# Antibody Fv design against a Bacillota HPr protein

The target is an HPr family phosphocarrier protein from Bacillota: MVEEKVVLDNDIGLMGRPAANFIQTAKKFLADVYLERDHKVFNGKSIMSVLSMGAGKGAKFTLRTDGPDEKEALEALLTYLKHDITLY

The starting Fv, numbered sequentially along each chain: VH: EVQLVESGGGLVQPGGSLRLSCAASGFTYKYPRIHWVRQAPGKGLEWVASIKPAIGRTSYADSVKGRFTISADTSKNTAYLQMNSLRAEDTAVYYCARQDRGVRKYGDDNDKEKRYWGQGTLVTVSS VL: DIQMTQSPSSLSASVGDRVTITCRASQSIRNYLAWYQQKPGKAPKLLIYSASNLQSGVPSRFSGSRSGTDFTLTISSLQPEDFATYYCQQLYNPPFTFGQGTKVEIK

Backbone model:
Amino acid sequence: MVEEKVVLDNDIGLMGRPAANFIQTAKKFLADVYLERDHKVFNGKSIMSVLSMGAGKGAKFTLRTDGPDEKEALEALLTYLKHDITLY
Amino acid sequence: EVQLVESGGGLVQPGGSLRLSCAASGFTYKYPRIHWVRQAPGKGLEWVASIKPAIGRTSYADSVKGRFTISADTSKNTAYLQMNSLRAEDTAVYYCARQDRGVRKYGDDNDKEKRYWGQGTLVTVSS
Amino acid sequence: DIQMTQSPSSLSASVGDRVTITCRASQSIRNYLAWYQQKPGKAPKLLIYSASNLQSGVPSRFSGSRSGTDFTLTISSLQPEDFATYYCQQLYNPPFTFGQGTKVEIK
């Protein structure tokens, strides 16, 4: 399992279209995706779970991936969250 | 001291049901995968099911799909195997196994894993 | 489903012998393979994880290697406590299948 900390910088955070795009990216990988915020764990491949996290602008959470392609998954999701999410 | 304890095995008629439990104690790792592995008398190991309790993701062997359900109660550190529509070929010792892969930062290549086993519980399906 | 073909099914050996057991995966599993030792009436014990990593507390006479989809467990000098059944398991993708086992017996 690999991890990295995230701070959201886009206006609406990880909700709406940004959340849907995150899920689409996460589902390309075999690895499971975990989001941890405020000592709660969310399934990063479940749109309902991600939306229930309620992560707005400036939200801080830990991204973790666990599986045979976990490094590739983490890189792709970090790139989305740090670059592509702010374009949309 | 870490420990896994299976319970709930016994003698049951074909078509019957049993619920196995796997109680974990002393573990601090938060992202395990819990497996059920069975071994029929005189036979090899067969993987049955797994769950990642933190996200609720489950997987099953084809031989048990639709009949067995794996679940977990994280507040009790316990995993369960609900076995319905039992058949003679389900007769086995059922082991609980815990897989802890550890958490590392991206770029850390030190891959470490621990695997823990209970001592098993016997399920006998016979008329 | 990924099939794990383990060979031989059994072997007889003497103390001090070099023993080699192989597993072949039906598709790529990268290095996601474990080796277990099981003695009668006991739970399996992890020897090797990630194809080649020796578990803590396991003697250094045990080693694991990978060549493509072929995986090998080697015991460099067999000891009396090594007479057991050995299994491989792939941990790449569910179902997490085992090889059929190799029984190592006293010659």

All complexes here are computer models, and every binding outcome is a prediction rather than a measurement.

## The VH loops and the target's strands

The first candidate combines R to S at VH position 33 with V to I at VH position 103. R33 has no stable target contact, while V103 rests against target M1 and E3. Predicted affinity improves over the starting design, so this becomes the parent.

S33 makes no stable contact either, and I103 keeps the same partners. The larger side chain may fill that spot better, but the pair does not reveal which mutation matters.

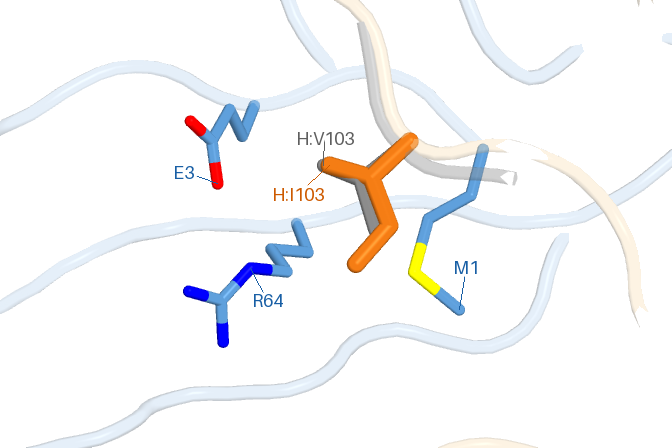
V to I at VH 103 beside target M1, E3 and R64, with the old side chain gray, the new one orange and target residues blue. The close-ups each come from a single predicted structure, whose polar contacts are dashed; the text follows the consensus of the predictions, so the two can differ.

Next is A to Q at VH position 54, where alanine sits against target Y34. Against the parent, modeled binding is a tie, and alanine stays. Glutamine reaches target V41 as well as Y34, but the extra contact apparently adds little.

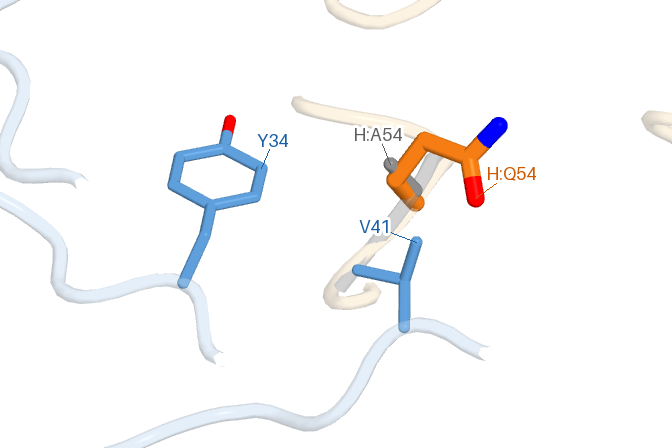
A to Q at VH 54, with target Y34 and V41.

This candidate pairs K to S at VH position 105 with R to Y at VL position 30. K105 forms a salt bridge with target E3, while R30 forms one with target E72 and hydrogen-bonds to the target's P68 backbone. The model suggests that the pair hinders recognition, so neither is kept.

S105 only grazes target V2 and E3, and Y30 has no stable contact, although VL Y32 gains a hydrogen bond to the target's G67 backbone. Either mutation, or both, could be responsible.

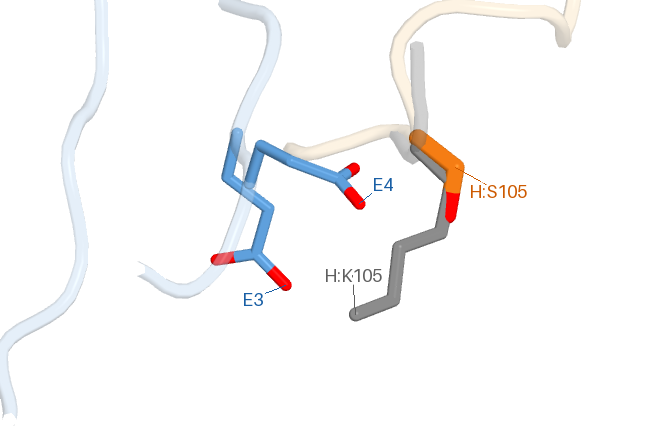
K to S at VH 105, with target E3 and E4.

Now take K to R at VH position 52. The lysine lies against target D32 and forms salt bridges with D32 and D66. Honestly, the mutant looks like a step backward in predicted binding, and lysine stays.

Arginine keeps the salt bridges but leans on target D66 instead of D32. Its broad guanidinium group may fit less comfortably between these acids, so preserving charge is not always enough.

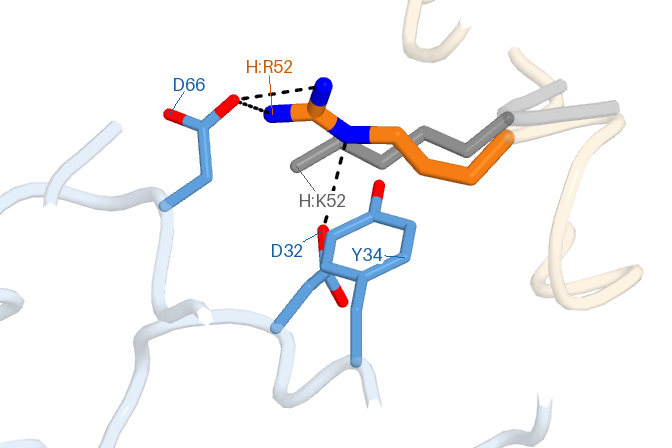
K to R at VH 52, with target D32, Y34 and D66.

Another candidate has I to A at VH position 103 and D to S at VH position 108. I103 contacts target M1 and E3, and D108 only brushes target K71. Predicted affinity falls far below the parent's, and both mutations are dropped.

The new residues keep those partners, but VH G102 loses its backbone hydrogen bond to target M1. Alanine may give the loop too little support against the target's first strand, though a contribution from S108 cannot be excluded.

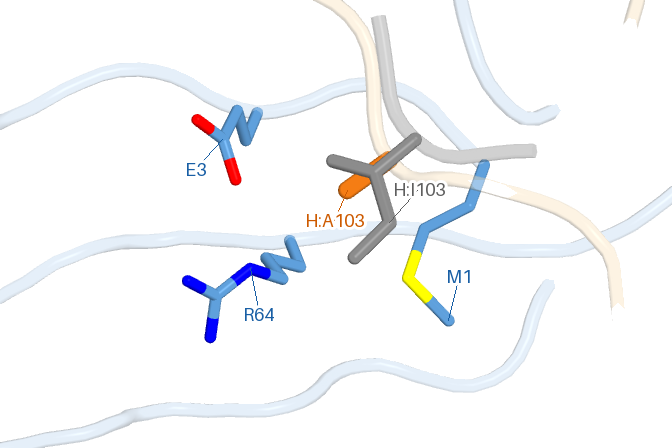
I to A at VH 103, with target M1, E3 and R64.

Then comes Y to R at VH position 106. The tyrosine lies against target L74 and E75, hydrogen-bonds to E75, and pairs backbone to backbone with target E3. In modeled binding, the advantage goes to the variant, which becomes the parent.

R106 keeps the backbone bond, contacts target E4, L74 and L78, and forms salt bridges with E4 and E75. Arginine probably suits this mixed surface because its aliphatic stem can cover leucines while its charged tip reaches acids. That seems to outweigh the like charge of nearby target K82.

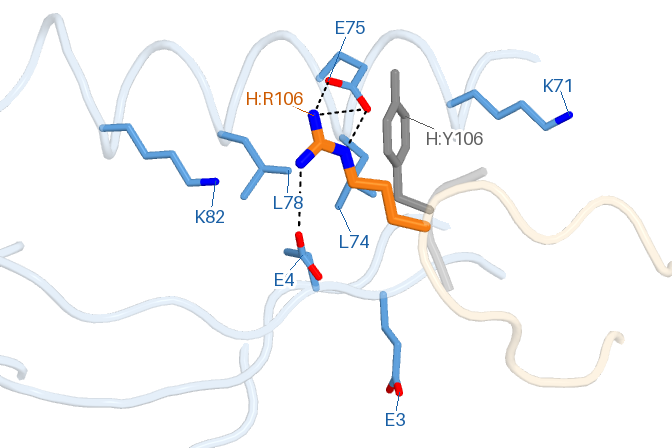
Y to R at VH 106, with target E3, E4, K71, L74, E75, L78 and K82.

## Around target P68 and K71

The next mutation is Y to W at VL position 32. The tyrosine rests on target P68 and hydrogen-bonds to its backbone. The model suggests that the mutation enhances recognition, and it is carried forward.

W32 gives up the hydrogen bond and lies across target G67 and P68. Aromatic rings often sit well on proline, but these contacts alone do not establish why the prediction improves.

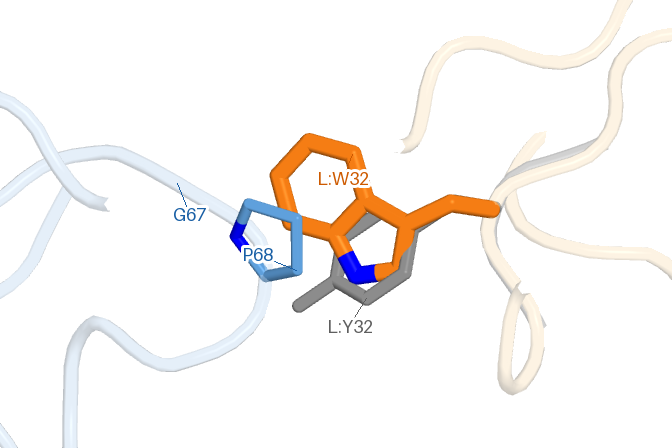
Y to W at VL 32, with target G67 and P68.

Nearby is Y to L at VL position 92, where tyrosine covers target L30 and P68. Frankly, the modeled mutant looks like a weaker binder, so tyrosine stays.

Leucine touches the same residues, but across the interface VH I55 loses a backbone hydrogen bond to target N43. The flat ring may help set the angle of the whole Fv in a way leucine cannot.

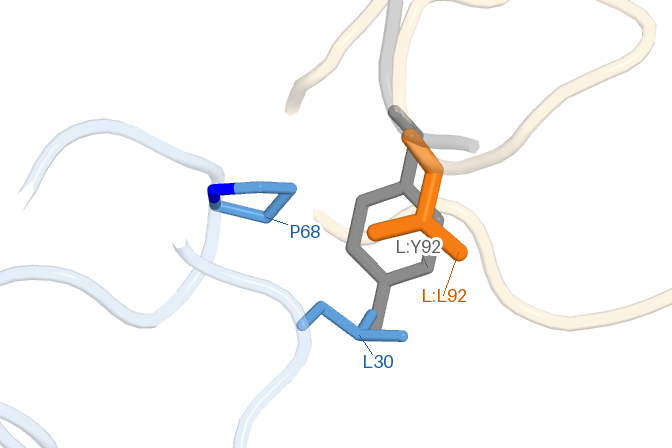
Y to L at VL 92, with target L30 and P68.

This candidate combines D to Y at VH position 109 with R to Y at VL position 30. D109 forms a salt bridge with target K71, and R30 engages target E72 and the P68 backbone. Predicted affinity declines from the parent's, and the pair is discarded.

Y109 lies against target K71 with no charge to offer, and Y30 again finds no stable partner. Both unfavorable candidates containing Y30 also carry another mutation, so it is only a suspect.

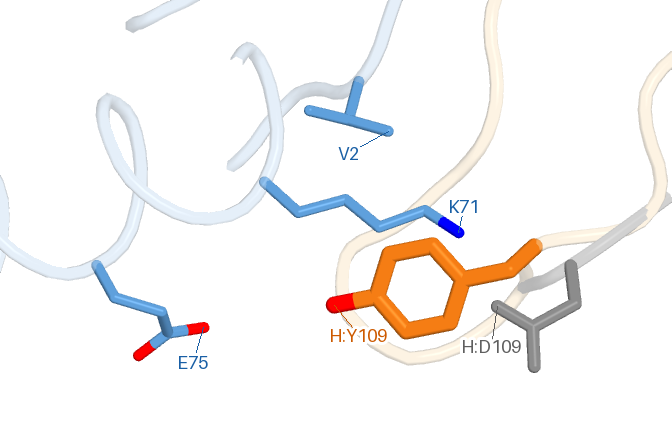
D to Y at VH 109, with target V2, K71 and E75.

Next comes W to S at VL position 32, replacing the ring that spans target G67 and P68. Compared with the parent, computed binding is about even, and tryptophan stays.

Serine only skims target P68, so a large ring is apparently not required. The earlier gain might owe something to removing tyrosine, but the contacts leave this unexplained.

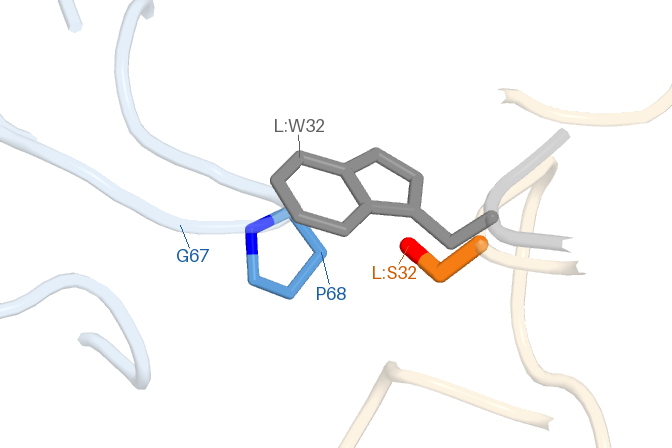
W to S at VL 32, with target G67 and P68.

## The VH loops near target M1 and Y34

Consider Y to F at VH position 29, where tyrosine makes only glancing contact with target M1. The model suggests that removing the hydroxyl impairs recognition, so the parent stands.

F29 has no stable target contact, and target V41 now touches VH A54 instead of VH Y31. The effect may be indirect, with Y29 helping to position CDR-H1.

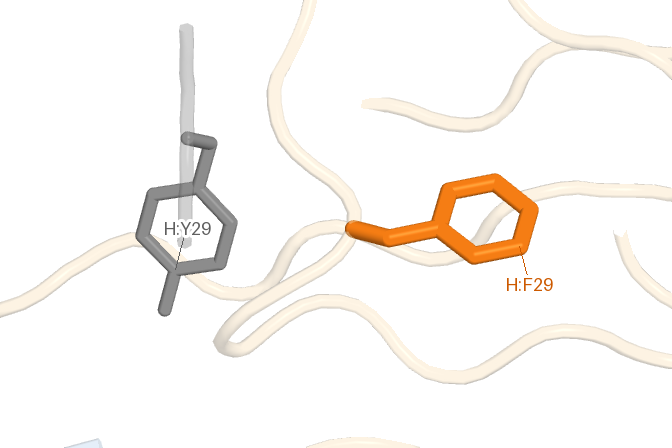
Y to F at VH 29, with the old binder laid onto the new pose and no target residue close enough to draw.

Back in CDR-H2 is A to M at VH position 54, again replacing the alanine beside target Y34. Honestly, this one looks like a wash in the model, and it is not kept. Methionine contacts target V41 instead of Y34. As with glutamine, extra length seems to be tolerated without reward.

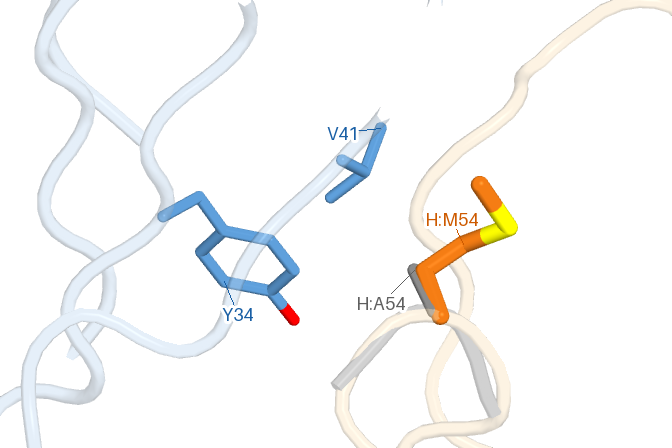
A to M at VH 54, with target Y34 and V41.

The following candidate is R to I at VH position 104. The arginine's backbone hydrogen-bonds to the backbone of target M1 and E3. Its side chain lies on target V2 and forms a salt bridge with E70, close to the positive K71. Predicted affinity shows no real departure from the parent's, which is retained.

Isoleucine keeps the backbone bonds and the V2 contact. Losing the attraction and the repulsion together may roughly cancel out.

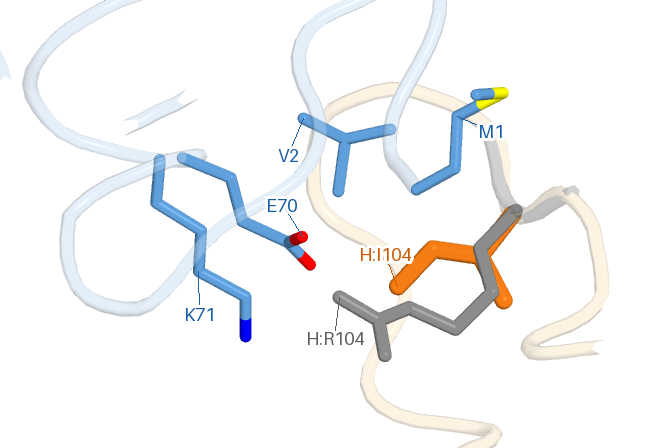
R to I at VH 104, with target M1, V2, E70 and K71.

R to K at VH position 104 alters that same network around target V2 and E70. Against the parent, modeled binding is another draw, and arginine stays. Lysine reproduces all of its contacts. With isoleucine also tolerated, the shared backbone pairing and V2 contact probably matter more than charge.

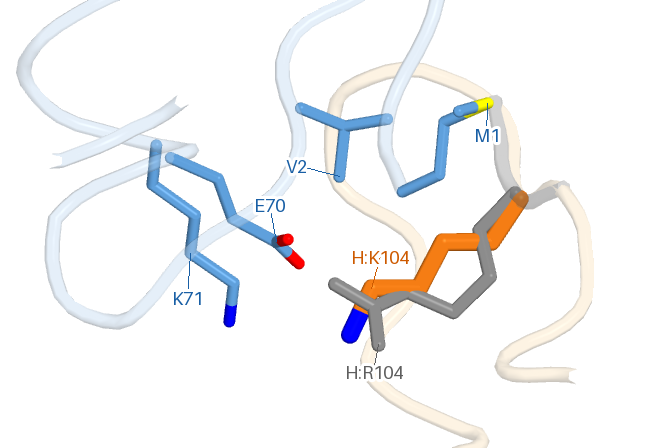
R to K at VH 104, with target M1, V2, E70 and K71.

## The salt bridges to target D32, K71 and E72

Take R to A at VH position 57, where arginine forms a salt bridge with target D32. The model suggests that recognition is essentially unaffected, and the parent is unchanged. Alanine hardly reaches D32, but VH K52 also pairs with that acid in the parent, which may make R57 redundant.

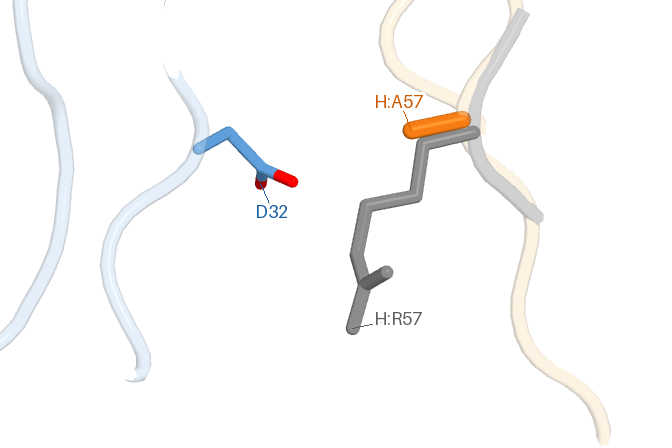
R to A at VH 57, with target D32.

Here is D to Y at VH position 109 on its own, replacing the partner of target K71. In truth, predicted binding looks about the same, so aspartate stays.

Y109 makes no stable contact this time, suggesting that the salt bridge is dispensable. The earlier paired decline therefore points toward VL Y30, alone or in combination.

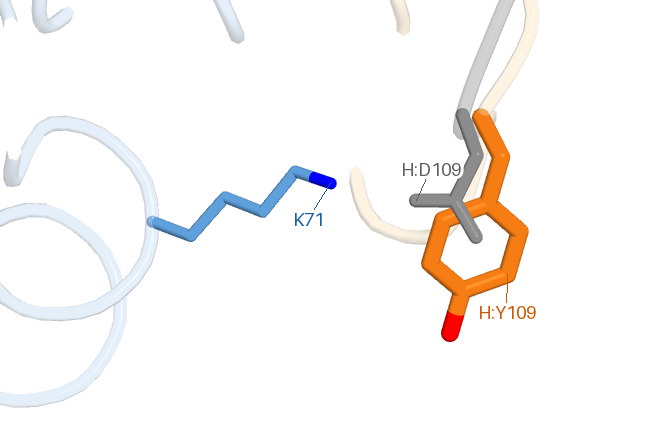
D to Y at VH 109, with target K71.

R to V at VL position 30 replaces the arginine that engages target E72 and the P68 backbone. Predicted affinity stays level with the parent's, and arginine is retained.

Valine has no stable target contact, so losing arginine's bonds does not by itself explain the Y30 candidates. Tyrosine may be awkward here, or this loss may matter only when another salt bridge goes too.

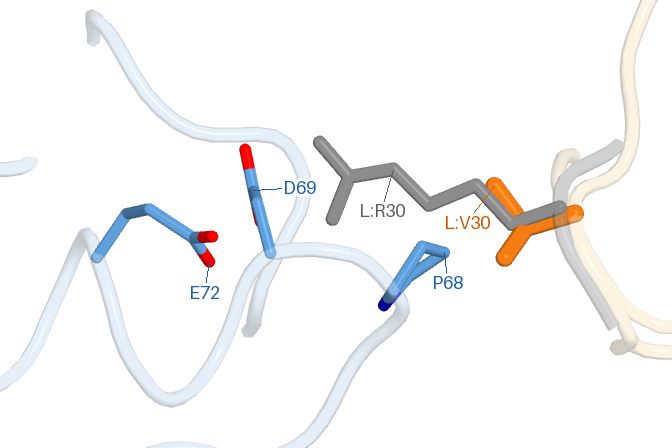
R to V at VL 30, with target P68, D69 and E72.

## The interface as a whole

The best design carries VH S33, I103 and R106 plus VL W32. It is predicted to bind far better than the starting Fv, with a confidently modeled interface.

Its sequence: VH: EVQLVESGGGLVQPGGSLRLSCAASGFTYKYPSIHWVRQAPGKGLEWVASIKPAIGRTSYADSVKGRFTISADTSKNTAYLQMNSLRAEDTAVYYCARQDRGIRKRGDDNDKEKRYWGQGTLVTVSS VL: DIQMTQSPSSLSASVGDRVTITCRASQSIRNWLAWYQQKPGKAPKLLIYSASNLQSGVPSRFSGSRSGTDFTLTISSLQPEDFATYYCQQLYNPPFTFGQGTKVEIK

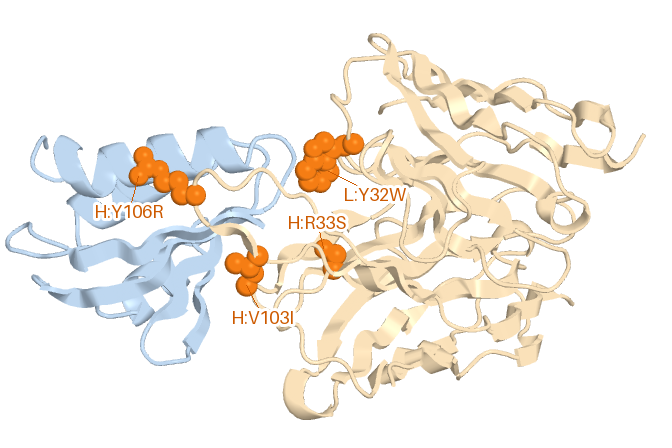
The final complex, with the target pale blue, the binder pale orange and side chains that differ from the start as orange spheres.

The predictions favor a CDR-H3 that pairs with the target's first strand through the backbone of VH G102, R104 and R106. They favor arginine at VH 106, reaching target E4 and E75 while covering L74 and L78. A substantial hydrophobic residue at VH 103 also appears useful, though it is never changed alone.

Elsewhere, the models prefer lysine at VH 52 for target D32 and D66, tyrosine at VL 92 over target L30 and P68, and tyrosine at VH 29. At VL 32, tryptophan beats tyrosine, yet serine does about as well. VH Y31, I55 and R101 also contact the target but remain untested.

VH 54, 57, 104 and 109 and VL 30 each tolerate the single mutations tried, so a visible salt bridge need not add predicted affinity. The predictions argue against R at VH 52, F at VH 29 and L at VL 92. They also caution against Y at VL 30 alongside another lost salt bridge, and most strongly against A at VH 103 combined with S at VH 108.